Student: Which surface does this minibinder cover? The target is an HTH luxR-type domain-containing protein from a Bacteroidota bacterium.

Target sequence: MANNKIHHTNKKSSPISELSDQSKRTEAVSMALNIIQKNESLKALSMKIDKFRANPKFAVCYSELFELQNMIRETLQLDKDRDTFQLYVRENNNLFYSALYNKYPNLTPSEIRLSSLIRLDLSSKEIASILNISSKSVEMNRYRLRKKMQLSGKVNLSDFIRNI

Starting binder: MSKKEFIDLIIKAIDKLDELIAEVRKEAPKDSGDDDDNEEYKELEDTLKEAKSELEADLKEQIIEFIEEEEKDDDDD

Folding the sequences together gives this model.
Amino acid sequence: MANNKIHHTNKKSSPISELSDQSKRTEAVSMALNIIQKNESLKALSMKIDKFRANPKFAVCYSELFELQNMIRETLQLDKDRDTFQLYVRENNNLFYSALYNKYPNLTPSEIRLSSLIRLDLSSKEIASILNISSKSVEMNRYRLRKKMQLSGKVNLSDFIRNI
Amino acid sequence: MSKKEFIDLIIKAIDKLDELIAEVRKEAPKDSGDDDDNEEYKELEDTLKEAKSELEADLKEQIIEFIEEEEKDDDDD
Repeated sequence: MANNKIHHTNKKSSPISELSDQSKRTEAVSMALNIIQKNESLKALSMKIDKFRANPKFAVCYSELFELQNMIRETLQLDKDRDTFQLYVRENNNLFYSALYNKYPNLTPSEIRLSSLIRLDLSSKEIASILNISSKSVEMNRYRLRKKMQLSGKVNLSDFIRNI
Repeated sequence: MSKKEFIDLIIKAIDKLDELIAEVRKEAPKDSGDDDDNEEYKELEDTLKEAKSELEADLKEQIIEFIEEEEKDDDDD
């Protein structure tokens, strides 16, 4: 007579709603990492431009190069005002990015991005979604990254990256 | 700043980069046998092209987000 239905349904969140939340999270992580990588690239480029502005050979371009640097600086400032989730991803990756560049200067932008995603404890499925590639391709890229970092077969890549 | 204003800023920066790339090409030595001068002009041009590439990728992404946000504003008409 007592029919106790356990009401632990996916009613609070439909499968579609749940998928949408996961998709929004992976998209926000991807955007935050793109912003971080762009910011580091633009900062490095602006430093190179300073060197050209110090060179009398390029005097005809001085004010235009300065104006460009101001535009670049303005885009960098506006990116800092992104939402809380992107700020969280940025804070977790800033020191890591610097450590990677110092320890492995030969990593490509792709390899740095993959390392950052691994650092954030994202699943291979989430990484595949963010990178817009198959999970099989994620595993191949992880293998290549291990080889480039010269890790022995006993060393777990995710644990190694988390401790950099 | 609105999304539109941010997109406009990126467009302005790309336009400035196009002008600078053309100016650098105009100033570069054309019959260079040699020399370190060509390397410096080439390095500046490559630096500007790389900055343009970064901003073009960002512009594309910002435009896509802008369009998607407009579609989500649900016009059930």

Tutor: The binder's two helices lie across a mostly helical surface, where the target's hydrophobic Leu45, Phe52, Phe58, Leu68, Met71 and Leu78 sit among charged residues such as Lys38, Lys57 and Glu67. All structures and outcomes here are inferred from computed predictions, not measured.

Student: What happens with glutamate 43 to asparagine and alanine 51 to serine, in the binder's second helix?

Tutor: Glu43 rests on the target's Phe52, and Ala51 grazes its Leu45. Predicted affinity falls sharply. The mutant has no reliable placement, so its contacts can't tell us which swap is responsible.

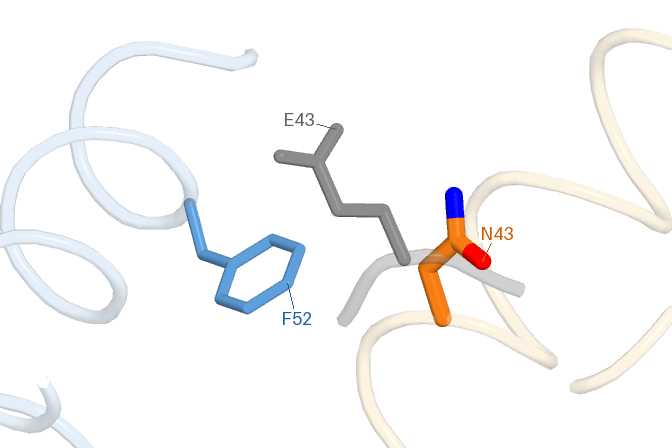
Glutamate 43 (gray) to asparagine (orange) is shown with target Phe52 (blue). Throughout, dashed lines are the polar contacts of just the one model drawn; only those that persist from model to model count as bonds in the text.

Student: And lysine 16 to leucine, with glutamate 70 to glutamine?

Tutor: Lys16, in the first helix, lies against target Leu68 and Met71 and forms a salt bridge with Glu67. Glu70, in the second, has no lasting contact. Computed binding goes far down, again without a dependable pose. Removing the charge that pairs with Glu67 is a plausible cause, though it isn't isolated.

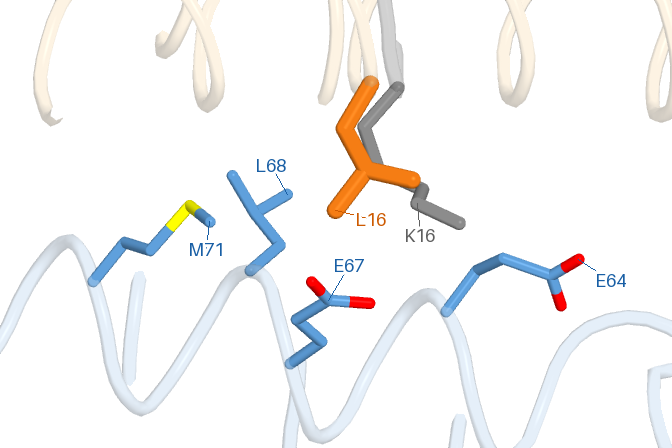
Lysine 16 to leucine appears with target Glu67, Leu68 and Met71.

Student: What about leucine 20 to tyrosine and glutamate 40 to aspartate?

Tutor: First-helix Leu20 nestles among target Glu64, Leu65 and Leu68, while second-helix Glu40 pairs with target Lys57 and touches Phe58. The modelled interface deteriorates. Asp40 keeps its partners, but Tyr20 retains only Glu64, and binder Lys16 loses its bridge to Glu67. The ring may fit poorly in leucine's place.

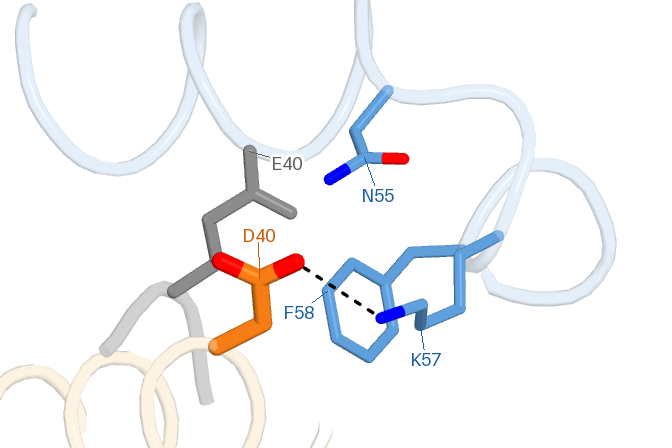
Glutamate 40 to aspartate is drawn with target Lys57 and Phe58.

Student: How about leucine 9 to valine and lysine 12 to arginine, in the first helix?

Tutor: Leu9 meets target Glu74 and Thr75, and Lys12 brushes Met71. Predicted affinity holds about level. The shorter Val9 gives up Thr75, apparently at little cost, and Arg12 still only brushes Met71. Neither is kept.

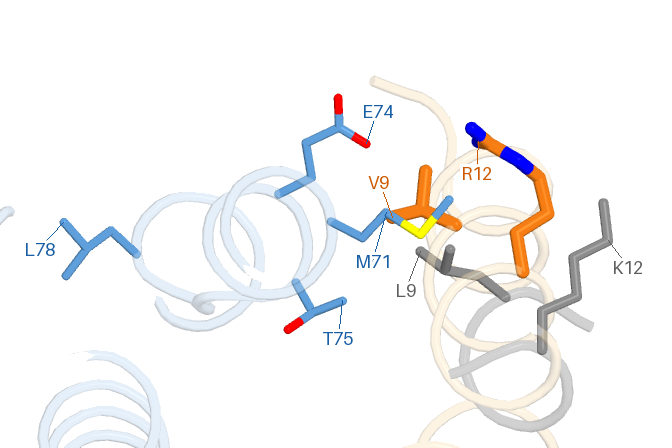
Leucine 9 to valine and lysine 12 to arginine appear with target Met71, Glu74 and Thr75.

Student: And phenylalanine 6 to leucine, with lysine 30 to aspartate?

Tutor: Phe6, in the first helix, leans on target Thr75 and Leu78, while Lys30 is in a loop with no regular partner. The modelled interface improves, making this the working design. Leu6 keeps those contacts, and binder Leu9 gains target Met71. A smaller side chain may let the helix settle, but the loop's charge reversal could also contribute.

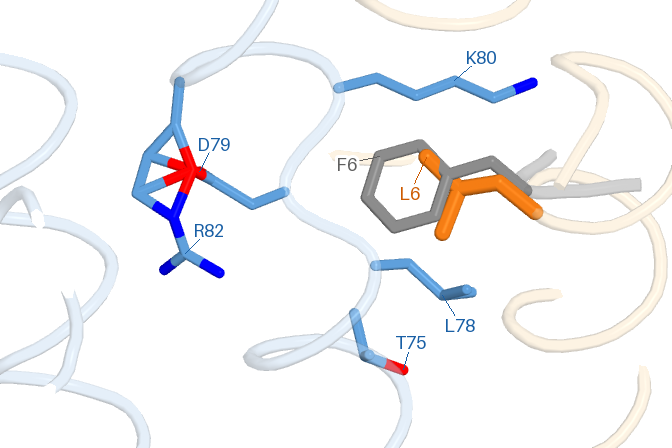
Phenylalanine 6 to leucine is shown with target Thr75 and Leu78.

Student: What of lysine 3 to tyrosine and alanine 51 to leucine?

Tutor: Lys3, in the first helix, makes no stable contact, and Ala51 hardly reaches target Leu45. Computed binding goes up, and both swaps are kept. Tyr3 lies against target Arg82 and hydrogen-bonds to it, while Leu51 engages target Leu45, Ile49 and Ile72, probably filling hydrophobic space that alanine leaves empty. Binder Leu6 also gains Arg82, and Ile10 gains Thr75. Either swap could supply the benefit.

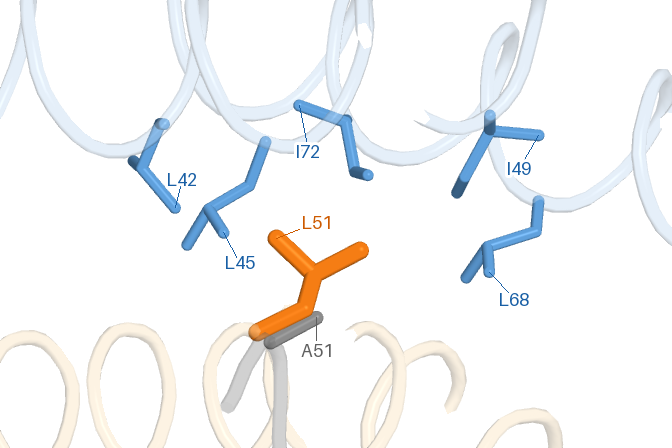
Alanine 51 to leucine appears with target Leu45, Ile49 and Ile72.

Student: What does glutamate 43 to alanine do?

Tutor: This is the glutamate resting on target Phe52. Predicted affinity is essentially unchanged, so the working design stands. Ala43 still touches the ring, suggesting that the charge is dispensable here.

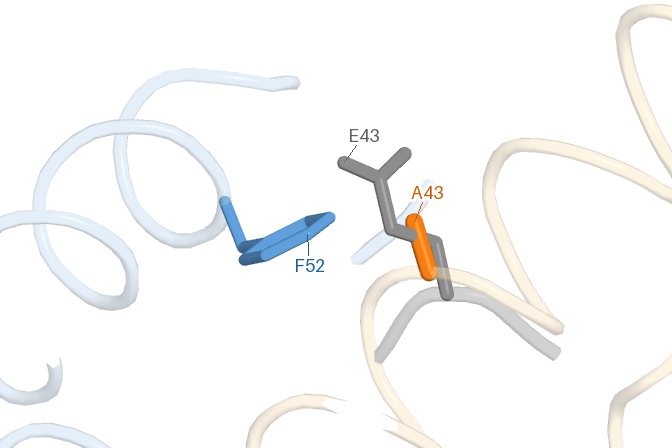
Glutamate 43 to alanine is drawn with target Phe52.

Student: And glutamate 27 to methionine?

Tutor: Glu27, in the first helix, touches target Val60 in the starting binder but has no consistent partner in the working design. The swap is expected to enhance affinity and is carried forward. Met27 reaches target Phe58, Val60 and Cys61, a largely nonpolar patch that likely suits a flexible, greasy side chain better than a carboxylate.

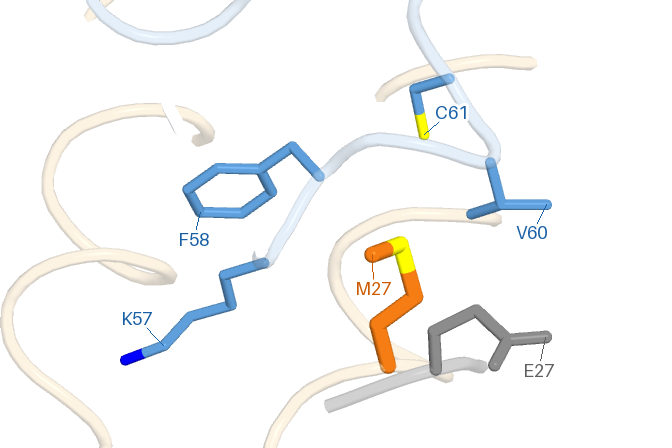
Glutamate 27 to methionine is shown with target Phe58, Val60 and Cys61.

Student: How does lysine 12 to arginine fare alongside threonine 47 to isoleucine?

Tutor: Lys12 skims target Met71, and Thr47, in the second helix, sits against target Lys48. Computed binding stays about the same, and neither swap is adopted. Arg12 behaves like the lysine. Ile47 adds target Phe52, but binder Leu51 loses Ile49 and binder Gln62 loses its hydrogen bond to Asp79, so gains and losses may cancel.

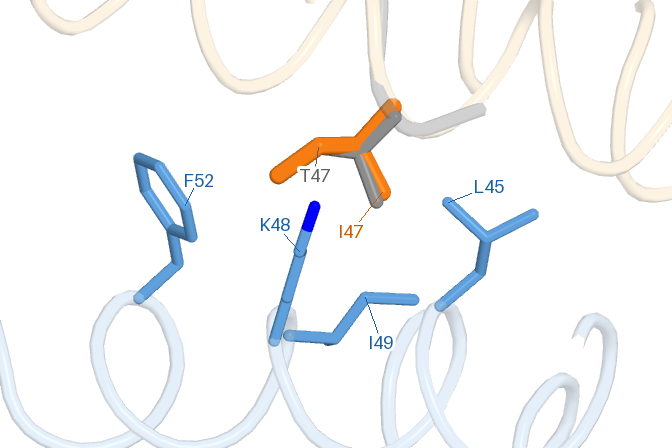
Threonine 47 to isoleucine appears with target Lys48 and Phe52.

Student: What about serine 2 to leucine with glutamate 5 to glutamine?

Tutor: Neither Ser2, in the opening loop, nor Glu5, in the first helix, holds on to the target. The modelled interface deteriorates markedly. Leu2 meets target Arg82 and Gln5 grazes Leu78, while binder Leu6 trades those same residues for Thr75. The mutant may unsettle this end of the helix, despite new polar links to Arg82.

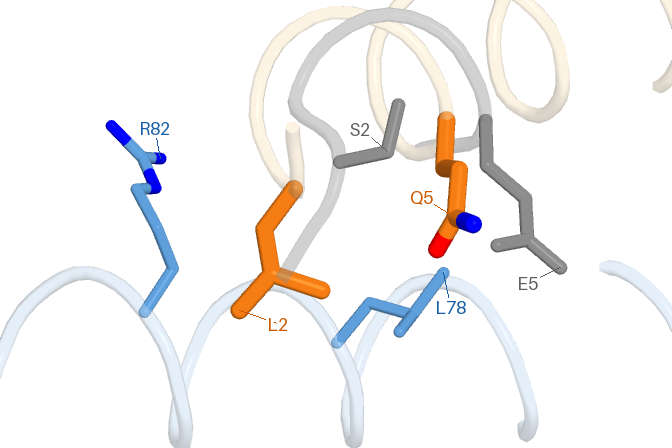
Serine 2 to leucine and glutamate 5 to glutamine appear with target Leu78 and Arg82.

Student: And aspartate 58 to isoleucine?

Tutor: Asp58, in the second helix, forms a salt bridge with target Lys38 but also sits near the like-charged Asp79. Predicted affinity falls steeply. Ile58 touches target Lys38 and Leu42 yet cannot pair charges, so the bridge seems to matter more than the added packing or any relief from repulsion.

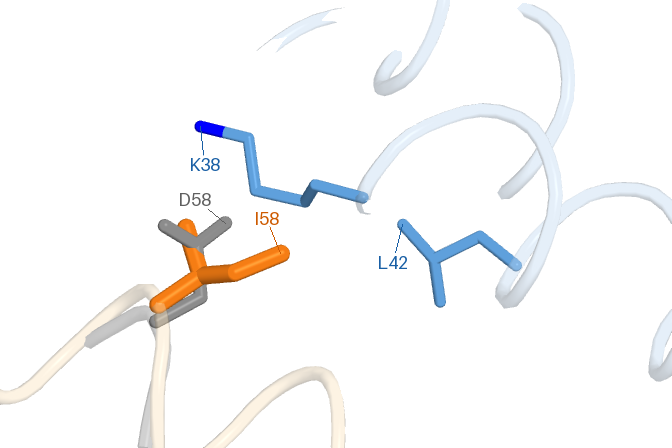
Aspartate 58 to isoleucine is shown with target Lys38 and Leu42, the old binder overlaid on the new pose.

Student: What does threonine 47 to isoleucine do alone?

Tutor: Thr47's partner is still target Lys48. The modelled interface is about as good as before, and threonine stays. Again Ile47 picks up target Phe52 while binder Leu51 loses Ile49, which looks like an even trade.

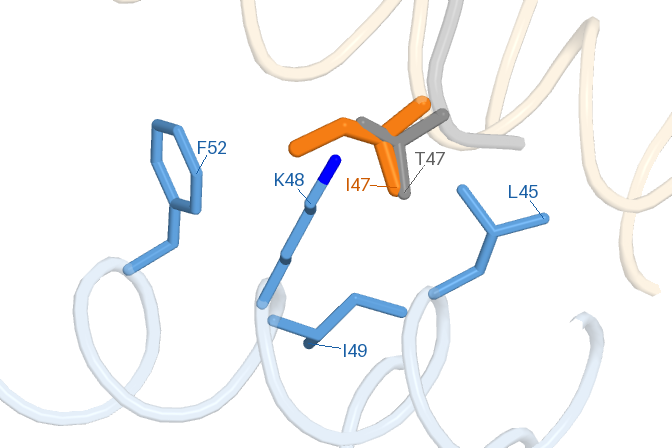
Threonine 47 to isoleucine is drawn with target Lys48, Ile49 and Phe52.

Student: And serine 2 to leucine alone?

Tutor: Ser2 has no persistent target contact. This swap is expected to reduce affinity. Leu2 lies on target Asp81 and Arg82, and binder Leu6 again loses Arg82, so the leucines may compete for it. The drop is milder than with Gln5 present, suggesting that swap adds a cost in combination.

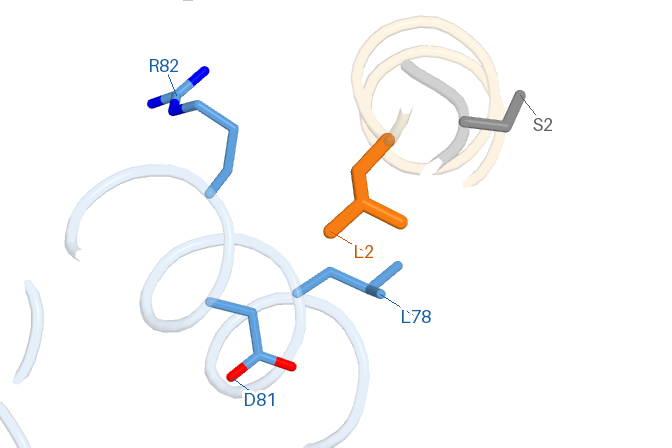
Serine 2 to leucine appears with target Asp81 and Arg82.

Student: Suppose threonine 47 to isoleucine comes with leucine 48 to arginine?

Tutor: Thr47 contacts target Lys48, and the binder's neighbouring Leu48 lightly touches target Ile49, Leu65 and Leu68. Computed binding goes down a long way. The binder shifts, with Ile47 against target Leu45 and Lys48 and Arg48 finding no stable partner. Since Ile47 alone is neutral, the likely culprit is arginine's charge facing a hydrophobic patch.

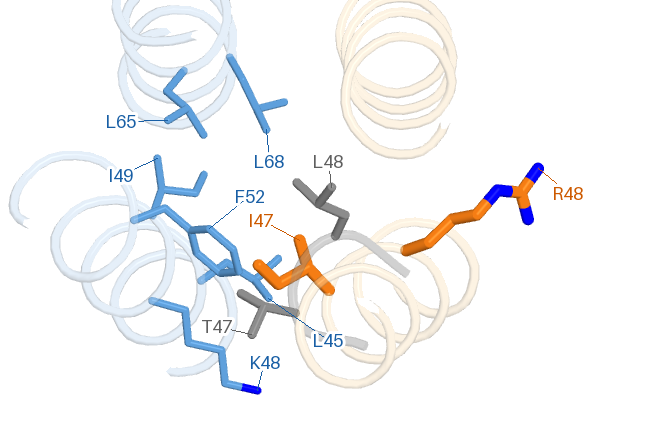
Threonine 47 to isoleucine and leucine 48 to arginine appear with target Lys48, Ile49, Leu65 and Leu68.

Student: How about glutamine 62 to tyrosine?

Tutor: Gln62, in the second helix, hydrogen-bonds to target Asp79. Predicted affinity falls. Tyr62 bonds to both Asp79 and Lys38, while binder Glu54 exchanges its packing against target Ser41 and Leu42 for a hydrogen bond to Ser41. These contacts don't clearly explain the decline.

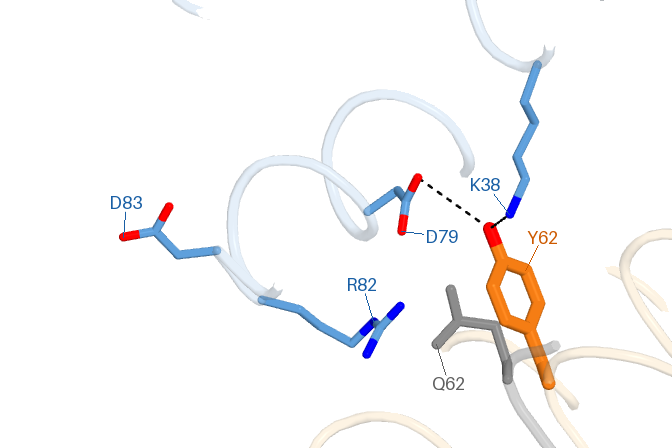
Glutamine 62 to tyrosine is shown with target Lys38 and Asp79.

Student: And leucine 9 to proline with glutamate 40 to isoleucine?

Tutor: Leu9 covers target Met71, Glu74 and Thr75, and Glu40 bridges to target Lys57 and touches Phe58. The modelled interface deteriorates. The binder moves, putting Pro9 against target Glu74 and Leu78, and Ile40 against Phe52 and Phe58. Proline tends to disrupt helices and isoleucine forfeits the salt bridge, so either could be responsible.

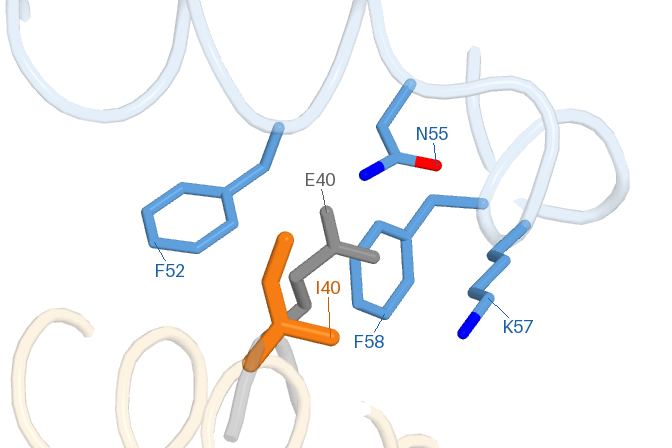
Glutamate 40 to isoleucine appears with target Phe52, Lys57 and Phe58, the old binder overlaid on the new pose.

Student: Which design comes out ahead overall?

Tutor: The one carrying Tyr3, Leu6, Met27, Asp30 and Leu51, whose modelled interface is confidently placed and far better than the starting one.

Final binder: MSYKELIDLIIKAIDKLDELIAEVRKMAPDDSGDDDDNEEYKELEDTLKELKSELEADLKEQIIEFIEEEEKDDDDD

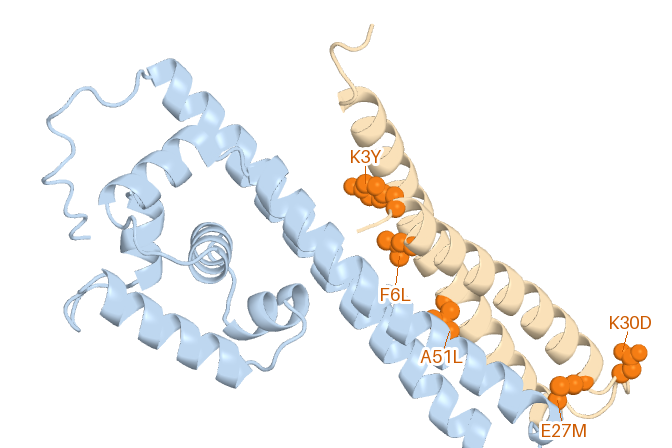
The final complex shows the target in pale blue, the binder in pale orange and the changed side chains as orange spheres.

Student: So what does this target want from a binder?

Tutor: The predictions favor nonpolar side chains fitted to its hydrophobic patches. The clearest case is binder Met27 against target Phe58, Val60 and Cys61. Leucines at binder positions 6, 20 and 51 also appear to suit, as does Tyr3 beside target Arg82, though that evidence comes from paired swaps. Around them, the predictions favor complementary polar groups: binder Asp58 with target Lys38, Gln62 with Asp79 and, less certainly, Lys16 with Glu67 and Glu40 with Lys57.

They tolerate Val9, Arg12, Ala43 and Ile47 in the binder. They disfavor leucine at 2, isoleucine at 58, tyrosine at 62 and probably arginine at 48, with tyrosine at 20 and proline at 9 also suspect. A new contact seems worth little when it displaces existing ones.